The target was a DUF4178 domain-containing protein from Pseudomonas, or possibly one domain of it. The nanobody's site spanned neighbouring strands, the loops beside them and a short helical stretch, mixing charged and nonpolar side chains with exposed backbone.

Target sequence: MNISRSEKGWPVIDRGDVPPVSGRLNGILKVQDEEAIPVTATGLYFYWIKDPPYFFLLVEDNRIEMELTLRGEELKEGEKYVIDMKNPSDVEATLLWKGSAGQSESDKVGELYVRFITPEGDFERIEGNFSFEYTEMGVGFERKVEFSCQNFSFKVPK

Starting nanobody: QVQLQESGGGLVQPGGSLRLSCAASGSISRLYRMGWYRQAPGKQREPVAISLSEDESQYAEPVKGRFTISRDNAQNKVYLQMNSLKPEDTAVYYCWLISALQPGESWGQGTQVTVSS

Structure prediction before any mutation:
Amino acid sequence: MNISRSEKGWPVIDRGDVPPVSGRLNGILKVQDEEAIPVTATGLYFYWIKDPPYFFLLVEDNRIEMELTLRGEELKEGEKYVIDMKNPSDVEATLLWKGSAGQSESDKVGELYVRFITPEGDFERIEGNFSFEYTEMGVGFERKVEFSCQNFSFKVPK
Amino acid sequence: QVQLQESGGGLVQPGGSLRLSCAASGSISRLYRMGWYRQAPGKQREPVAISLSEDESQYAEPVKGRFTISRDNAQNKVYLQMNSLKPEDTAVYYCWLISALQPGESWGQGTQVTVSS
């Protein structure tokens, strides 16, 4: 992977360079008081490096033109990581979907919980859950956005 | 990090027109948002127009009917056509982008638009 670095020192990723992984991720996207939108990943892409530690997860749901990323440092079994959409945090989330616009803010922090990292041959299975929320500030509107995933499971190369 | 390069600002009389341009370079996902924010002296930076896609855009109420945002996906450029300019449009205009493939938002350096007689 050809890697450049952001201001925080994390790799800046070309989408074509993130390898796909097998697994599943289901979630719920809730926008303000609108009916919740079930999300089913139609694409999962992940890589990580150990020195300096960095991980990148891309989740696509092509039915709603969604891209969700989580990125941060090393993932450890049994650990919880803060997702803060307003301030620097352990894990950064970026969420775009059809019709989304504007900047993210939130006074509430989210969380990524890495429940299990289990060896499976040449792979490791990563399982956990996460949620976060923010206020989307579009042009002429503000609306609360919440995303939650109660359980994900995917295999990554060792 | 995506780099943004703005152009097209300047001094114009009330009722005049300007066209702002912004080019993005670097790796961008197929889903990205580009647009324009502005900041007048002593005020908070505010959104002006955001291009969601080639066919969908959002506009702040004070500029509806006067400003038009357009987008060139092949070149990752966004334009802001500003017509019927008013003194209250005087501000520094910033190009803005968000993409899932980079942390945070990208901002241009800003281009000054001054509307005065």
């Amino acid at each position: 992977m050809n890697i450049s670095r952001s201001e925080k020192g994390w790799p800046v990723i070309d989408r074509g360079d993130v390898p796909p992984v097998s697994g599943r991720l289901n979630g719920i996207l809730k926008v303000q008081d609108e009916e919740a939108i079930p999300v089913t990943a139609t694409g999962l892409y992940f890589y990580w490096i150990k020195d300096p530690p960095y991980f990148f997860l891309l989740v696509e749901d092509n039915r709603i033109e969604m891209e969700l990323t989580l990125r941060g440092e090393e993932l450890k079994e049994g650990e919880k990581y803060v997702i803060d959409m307003k301030n620097p945090s352990d894990v950064e989330a970026t969420l775009l979907w059809k019709g989304s616009a504007g900047q993210s803010e939130s006074d509430k922090v989210g969380e990524l919980y890495v429940r299990f990292i289990t060896p499976e041959g040449d792979f490791e299975r990563i399982e956990g859950n996460f949620s976060f929320e923010y206020t989307e500030m579009g042009v002429g509107f503000e609306r609360k956005v919440e995303f939650s995933c109660q359980n994900f499971s995917f295999k990554v190369p060792k | 990090q995506v780099q943004l390069q703005e152009s097209g600002g300047g001094l114009v009389q009330p009722g005049g027109s300007l066209r702002l341009s912004c080019a993005a370079s670097g790796s961008i996902s197929r889903l990205y948002r580009m647009g324009w924010y502005r900041q007048a002296p002593g005020k908070q930076r505010e959104p002006v127009a955001i291009s969601l896609s080639e066919d969908e855009s959002q506009y702040a109420e004070p500029v509806k009917g006067r400003f038009t945002i357009s987008r060139d996906n092949a070149q990752n450029k966004v334009y802001l056509q500003m017509n019927s300019l008013k003194p209250e449009d005087t501000a520094v205009y910033y190009c803005w982008l968000i993409s899932a493939l980079q942390p945070g938002e990208s901002w241009g350096q800003g281009t000054q638009v001054t509307v005065s007689s």

All structures and effects on binding here were a prediction model's presumably reasonable estimates, and none was measured. Nanobody residues were numbered sequentially along the chain.

## Candidate 1: positions 30 and 105

R30G/E105D scored above the starting nanobody and became the parent sequence. In CDR1, R30 had formed salt bridges with target E60 and E67, but lay near the like-charged target R15. Glycine gave up both attraction and repulsion, and the backbone of binder L31 gained a hydrogen bond to target E67. In CDR3, glutamate had only grazed the target, whereas the shorter D105 hydrogen-bonded to the backbone of target S104. Either replacement could have supplied the gain.

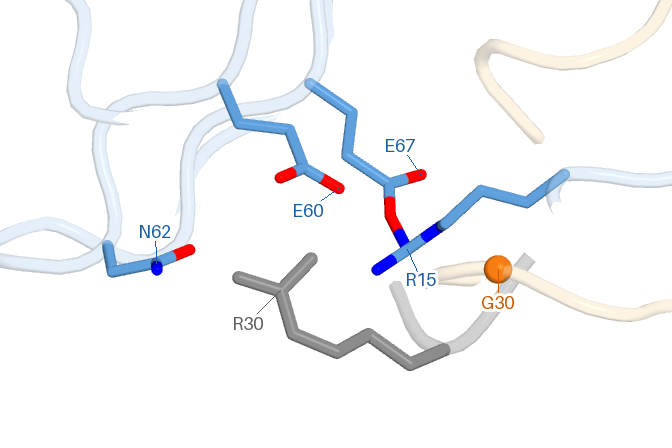
R30G near target R15, E60, N62 and E67, with the old side chain gray, the new one orange and target residues blue. The close-ups each come from a single predicted structure, whose polar contacts are dashed; some don't hold up in repeat predictions, and the text doesn't count them.

## Candidate 2: positions 30 and 105

With G30A/D105G, the modelled interaction became much weaker. Glycine at 105 had no side chain to bond with target S104. A30 only brushed target E67, while binder L31 lost its backbone bond to that residue, suggesting that even a methyl group might alter the loop.

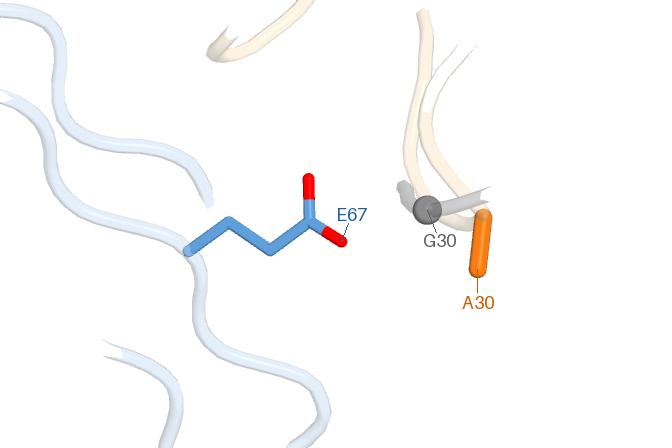
G30A near target E67, with the old binder laid onto the new pose.

## Candidate 3: positions 29 and 50

S29Y/I50L scored below the parent sequence. Tyrosine exchanged serine's hydrogen bond to the target R15 backbone for bonding and packing with target D14. In CDR2, leucine rested against target V139 as isoleucine had. These contacts offered no clear explanation.

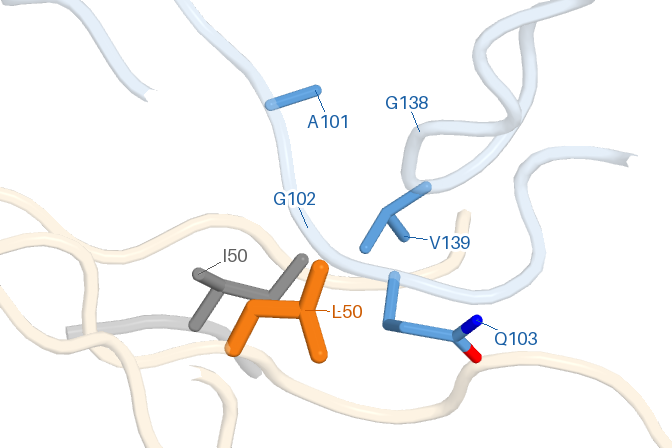
I50L beside target A101, G102, Q103, G138 and V139.

## Candidate 4: positions 27 and 28

S27D/I28L strengthened the modelled interaction and was carried forward. The contacts did not reveal why: S27 had hardly reached the target, D27 lay near the like-charged target D14, and neither residue at 28 made steady contact. An effect on the shape of CDR1 was possible.

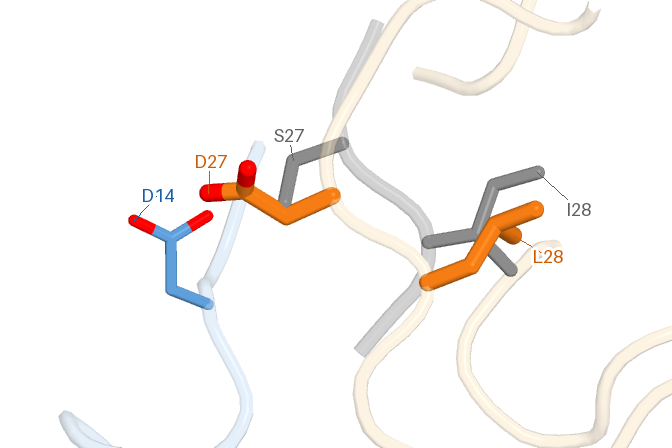
S27D/I28L near target D14.

## Candidate 5: positions 30 and 103

G30R/P103H scored far below the parent sequence. Arginine recovered its salt bridge with target E60, but again approached target R15, and binder L31 lost its backbone bond to target E67. Histidine kept proline's packing on target R71 and E92, reached R5 and W10, and hydrogen-bonded to R71. The added contacts may have come at the cost of proline's restraint on CDR3.

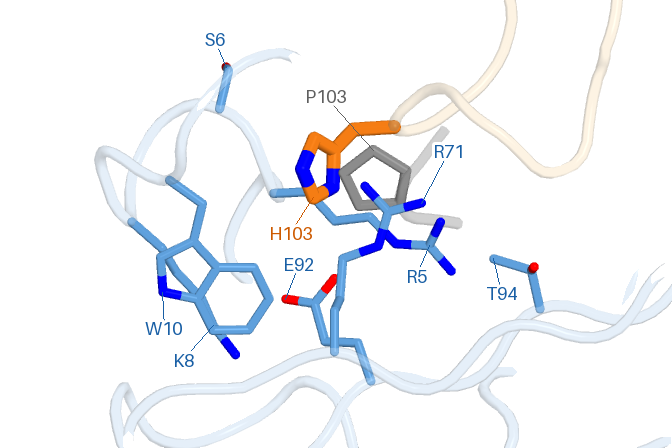
P103H among target R5, S6, K8, W10, R71, E92 and T94.

## Candidate 6: positions 32 and 99

The modelled interaction weakened with Y32P/S99D. Proline lost tyrosine's faint contact with target L96, while aspartate, like serine, merely grazed target T94. Binder L31 also left target L96, and binder R33 lost its bond to the target K98 backbone. Proline may have distorted CDR1 between these neighbours.

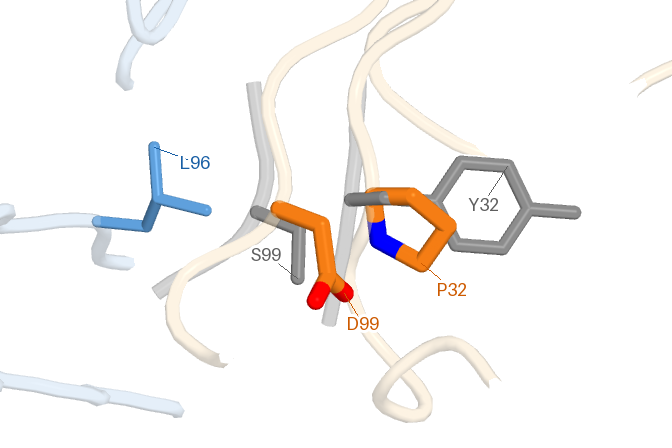
Y32P/S99D near target L96.

## Candidate 7: positions 96 and 100

W96G/A100N scored far below the parent sequence, and no reliable binding pose emerged. W96 had lain against target G102 and Q103, while A100 had packed on target E67 and hydrogen-bonded through its backbone to T69 and R71. Losing the large ring or crowding the strand with asparagine could each have been responsible.

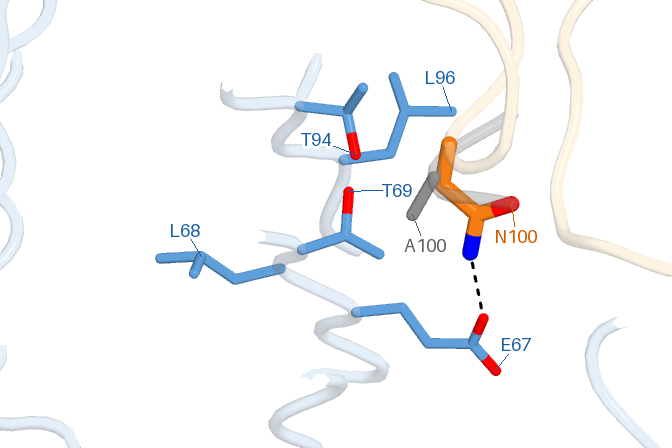
A100N with target E67, L68, T69, T94 and L96.

## Candidate 8: positions 31 and 105

L31Y/D105H made the modelled interaction much weaker. Tyrosine kept the backbone bond to target E67 and reached E65, but lost leucine's nonpolar contact with target L96. Histidine bonded to target Q103, abandoning aspartate's hydrogen bonds with target S104 and E105. Binder Y37 also lost its bonds to the target backbone.

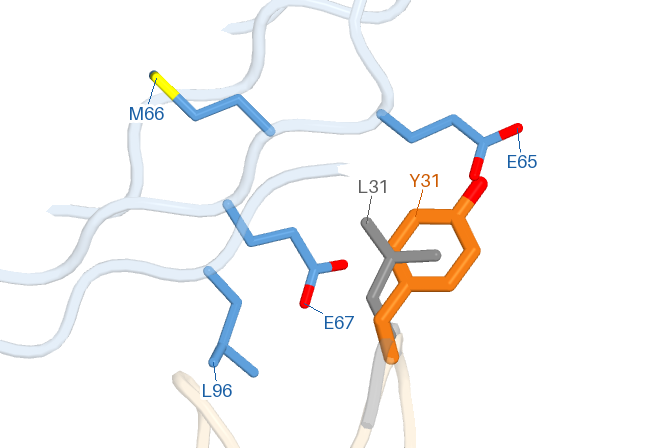
L31Y beside target E65, M66, E67 and L96.

## Candidate 9: positions 50 and 101

I50V/L101N scored below the parent sequence. Valine, one carbon shorter, still touched target A101 but no longer reached V139. Asparagine stayed against target R15, yet leucine's backbone bond to target R71 disappeared, as did that of binder A100 to target T69. Both sites may have needed more nonpolar bulk.

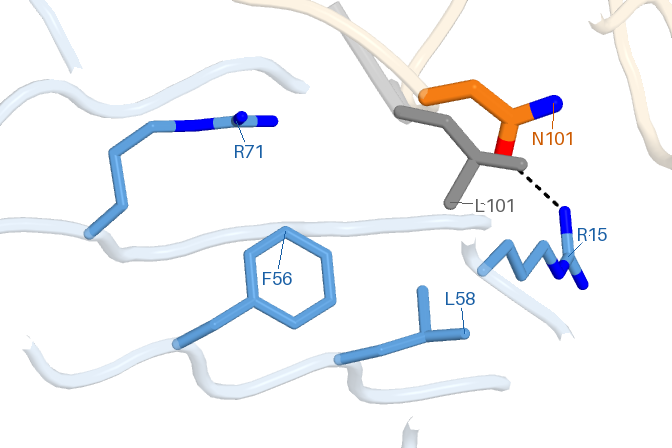
L101N near target R15, F56, L58 and R71.

## Candidate 10: positions 58 and 105

For Q58F/D105E, the score fell far below that of the parent sequence, and the model could not place the nanobody with confidence. Q58 had packed on target V139, and D105 had bonded to target S104 and E105. With no dependable pose, the effects of the aromatic ring and the longer acid remained unresolved.

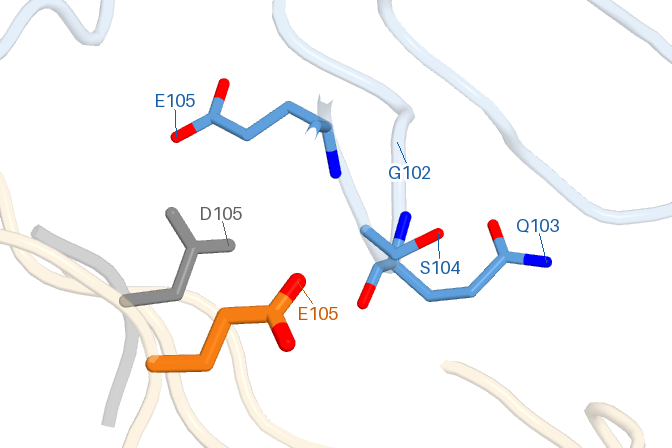
Binder D105E with target G102, Q103, S104 and E105.

## Candidate 11: positions 101 and 105

A much weaker modelled interaction followed L101K/D105E. Lysine preserved the backbone bond to target R71, but put a positive charge beside target R15, where leucine had packed without repulsion. Glutamate rested on target Q103 and lost aspartate's hydrogen bonds, suggesting that side-chain length mattered even at equal charge.

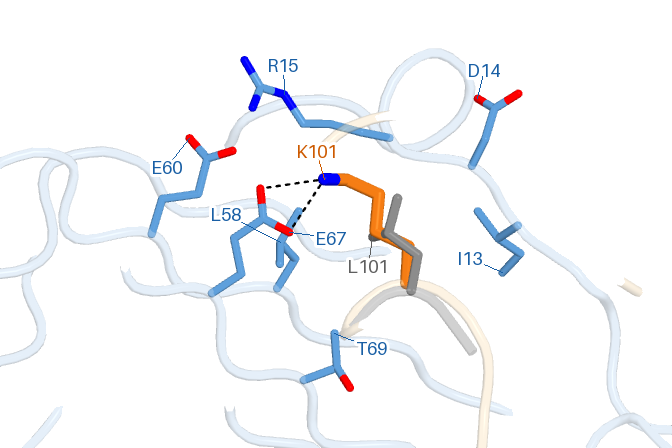
L101K among target I13, D14, R15, L58, E60, E67 and T69.

## Candidate 12: positions 27 and 105

D27E/D105Q scored below the parent sequence. E27 remained near the like-charged target D14. Glutamine removed the charge opposition with target E105, but also the bonds to that residue and S104, and only skimmed Q103. Those hydrogen bonds had probably outweighed the repulsion.

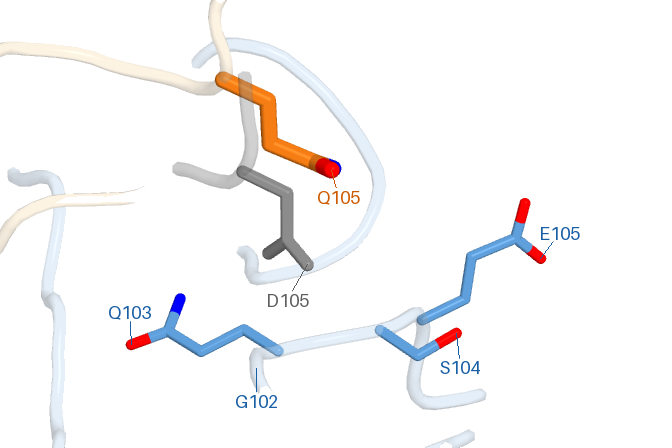
Binder D105Q near target G102, Q103, S104 and E105.

## Candidate 13: positions 50 and 101

I50L/L101T weakened the modelled interaction sharply. L50 kept target V139 but lost A101, the reverse of valine's pattern, and binder R33 lost its bonds to the backbone of target K98 and S100. Threonine retained leucine's contacts with target R15 and R71, though presumably with less nonpolar surface.

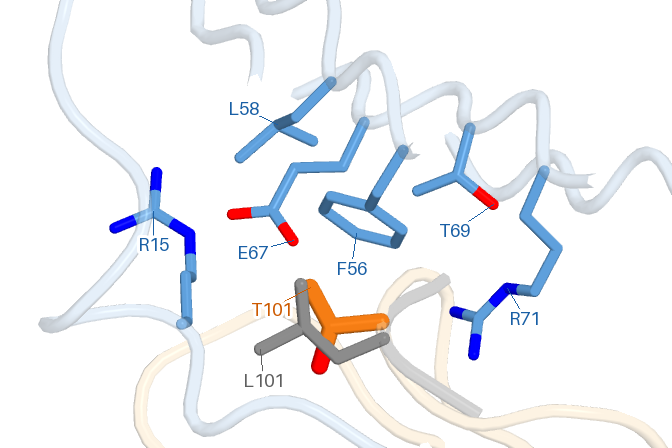
L101T beside target R15, F56, L58, E67, T69 and R71.

## Candidate 14: positions 31 and 100

L31V/A100I scored far below the parent sequence. Valine kept leucine's contacts, and isoleucine kept alanine's while adding target L68, T69, T94 and L96. The contacts alone did not explain the decline, although a branched side chain may have been too bulky where the binder backbone met the target strand.

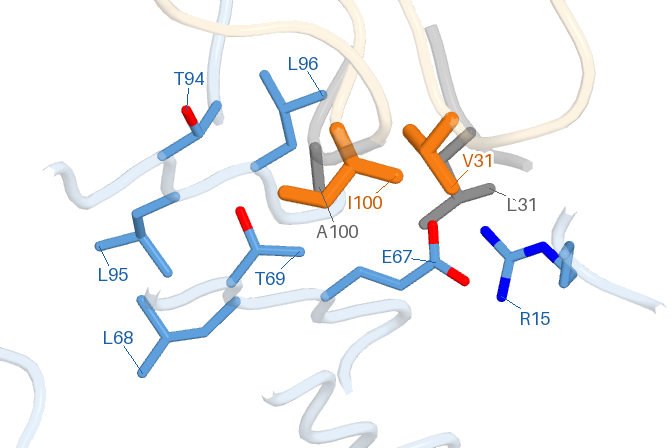
L31V/A100I with target R15, E67, L68, T69, T94, L95 and L96.

## Candidate 15: positions 33 and 98

With R33K/I98L, the modelled interaction grew stronger, and this candidate became the parent sequence. Lysine kept arginine's hydrogen bonds to the backbone of target K98 and S100, releasing W97. Leucine packed on target L96 as isoleucine had, and binder P103 gained contact with target S6 and V12. These conservative replacements may have let the loops settle more closely.

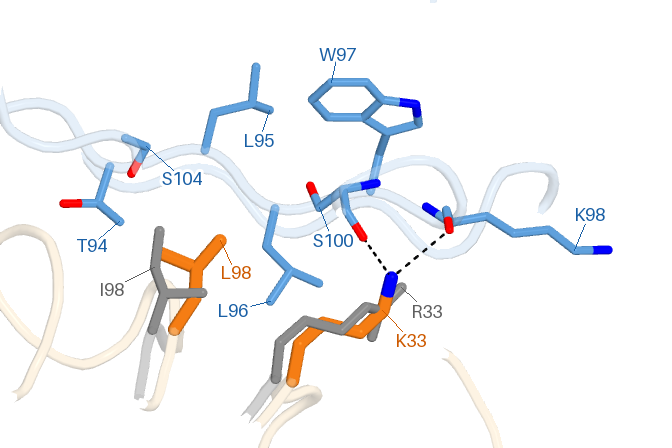
R33K/I98L beside target T94, L95, L96, W97, K98, S100 and S104.

## Candidate 16: positions 30 and 31

G30L/L31I scored below the parent sequence. L30 found no steady partner where glycine had grazed target E67. I31 still packed on target E65 and L96, but lost leucine's packing and backbone bond with E67, perhaps because the loop had shifted.

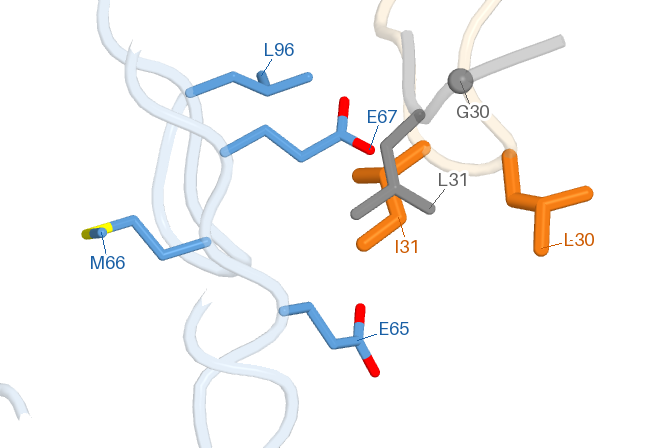
G30L/L31I near target E65, M66, E67 and L96.

## The final design and its interface

Candidate 15 was the best overall and scored far above the starting nanobody, with a confidently predicted interface. It carried S27D/I28L/R30G/R33K/I98L/E105D.

Final nanobody: QVQLQESGGGLVQPGGSLRLSCAASGDLSGLYKMGWYRQAPGKQREPVAISLSEDESQYAEPVKGRFTISRDNAQNKVYLQMNSLKPEDTAVYYCWLLSALQPGDSWGQGTQVTVSS

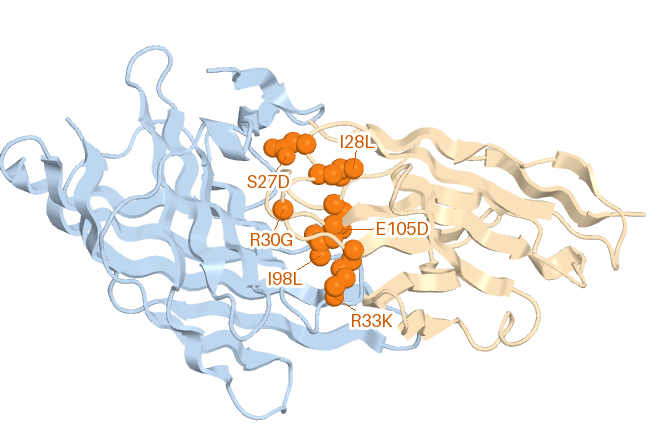
The final complex, with the target pale blue, the binder pale orange and side chains differing from the start as orange spheres.

Because replacements came in pairs, each preference was an inference. The predictions favored a CDR3 whose backbone bonded to target T69, R71, E92 and T94, with a small alanine at binder position 100, leucine at 101 against target R15, and proline at 103. Binder L31 and L98 covered target L96, I50 bridged target A101 and V139, and W96 and Y37 lay against target Q103. The favored polar side chains met target backbone: binder K33 at K98 and S100, D27 at R15, and the short D105 at S104.

The predictions argued against a side chain at binder position 30, where alanine, arginine and leucine each coincided with loss of position 31's backbone bond to target E67. They also disfavored proline at 32, bulk at 100, polar or charged residues at 101, positive charge beside target R15, and any tested substitute for aspartate at 105. Overall, they favored side chains that preserved the backbone hydrogen bonds over larger ones that simply touched more of the target.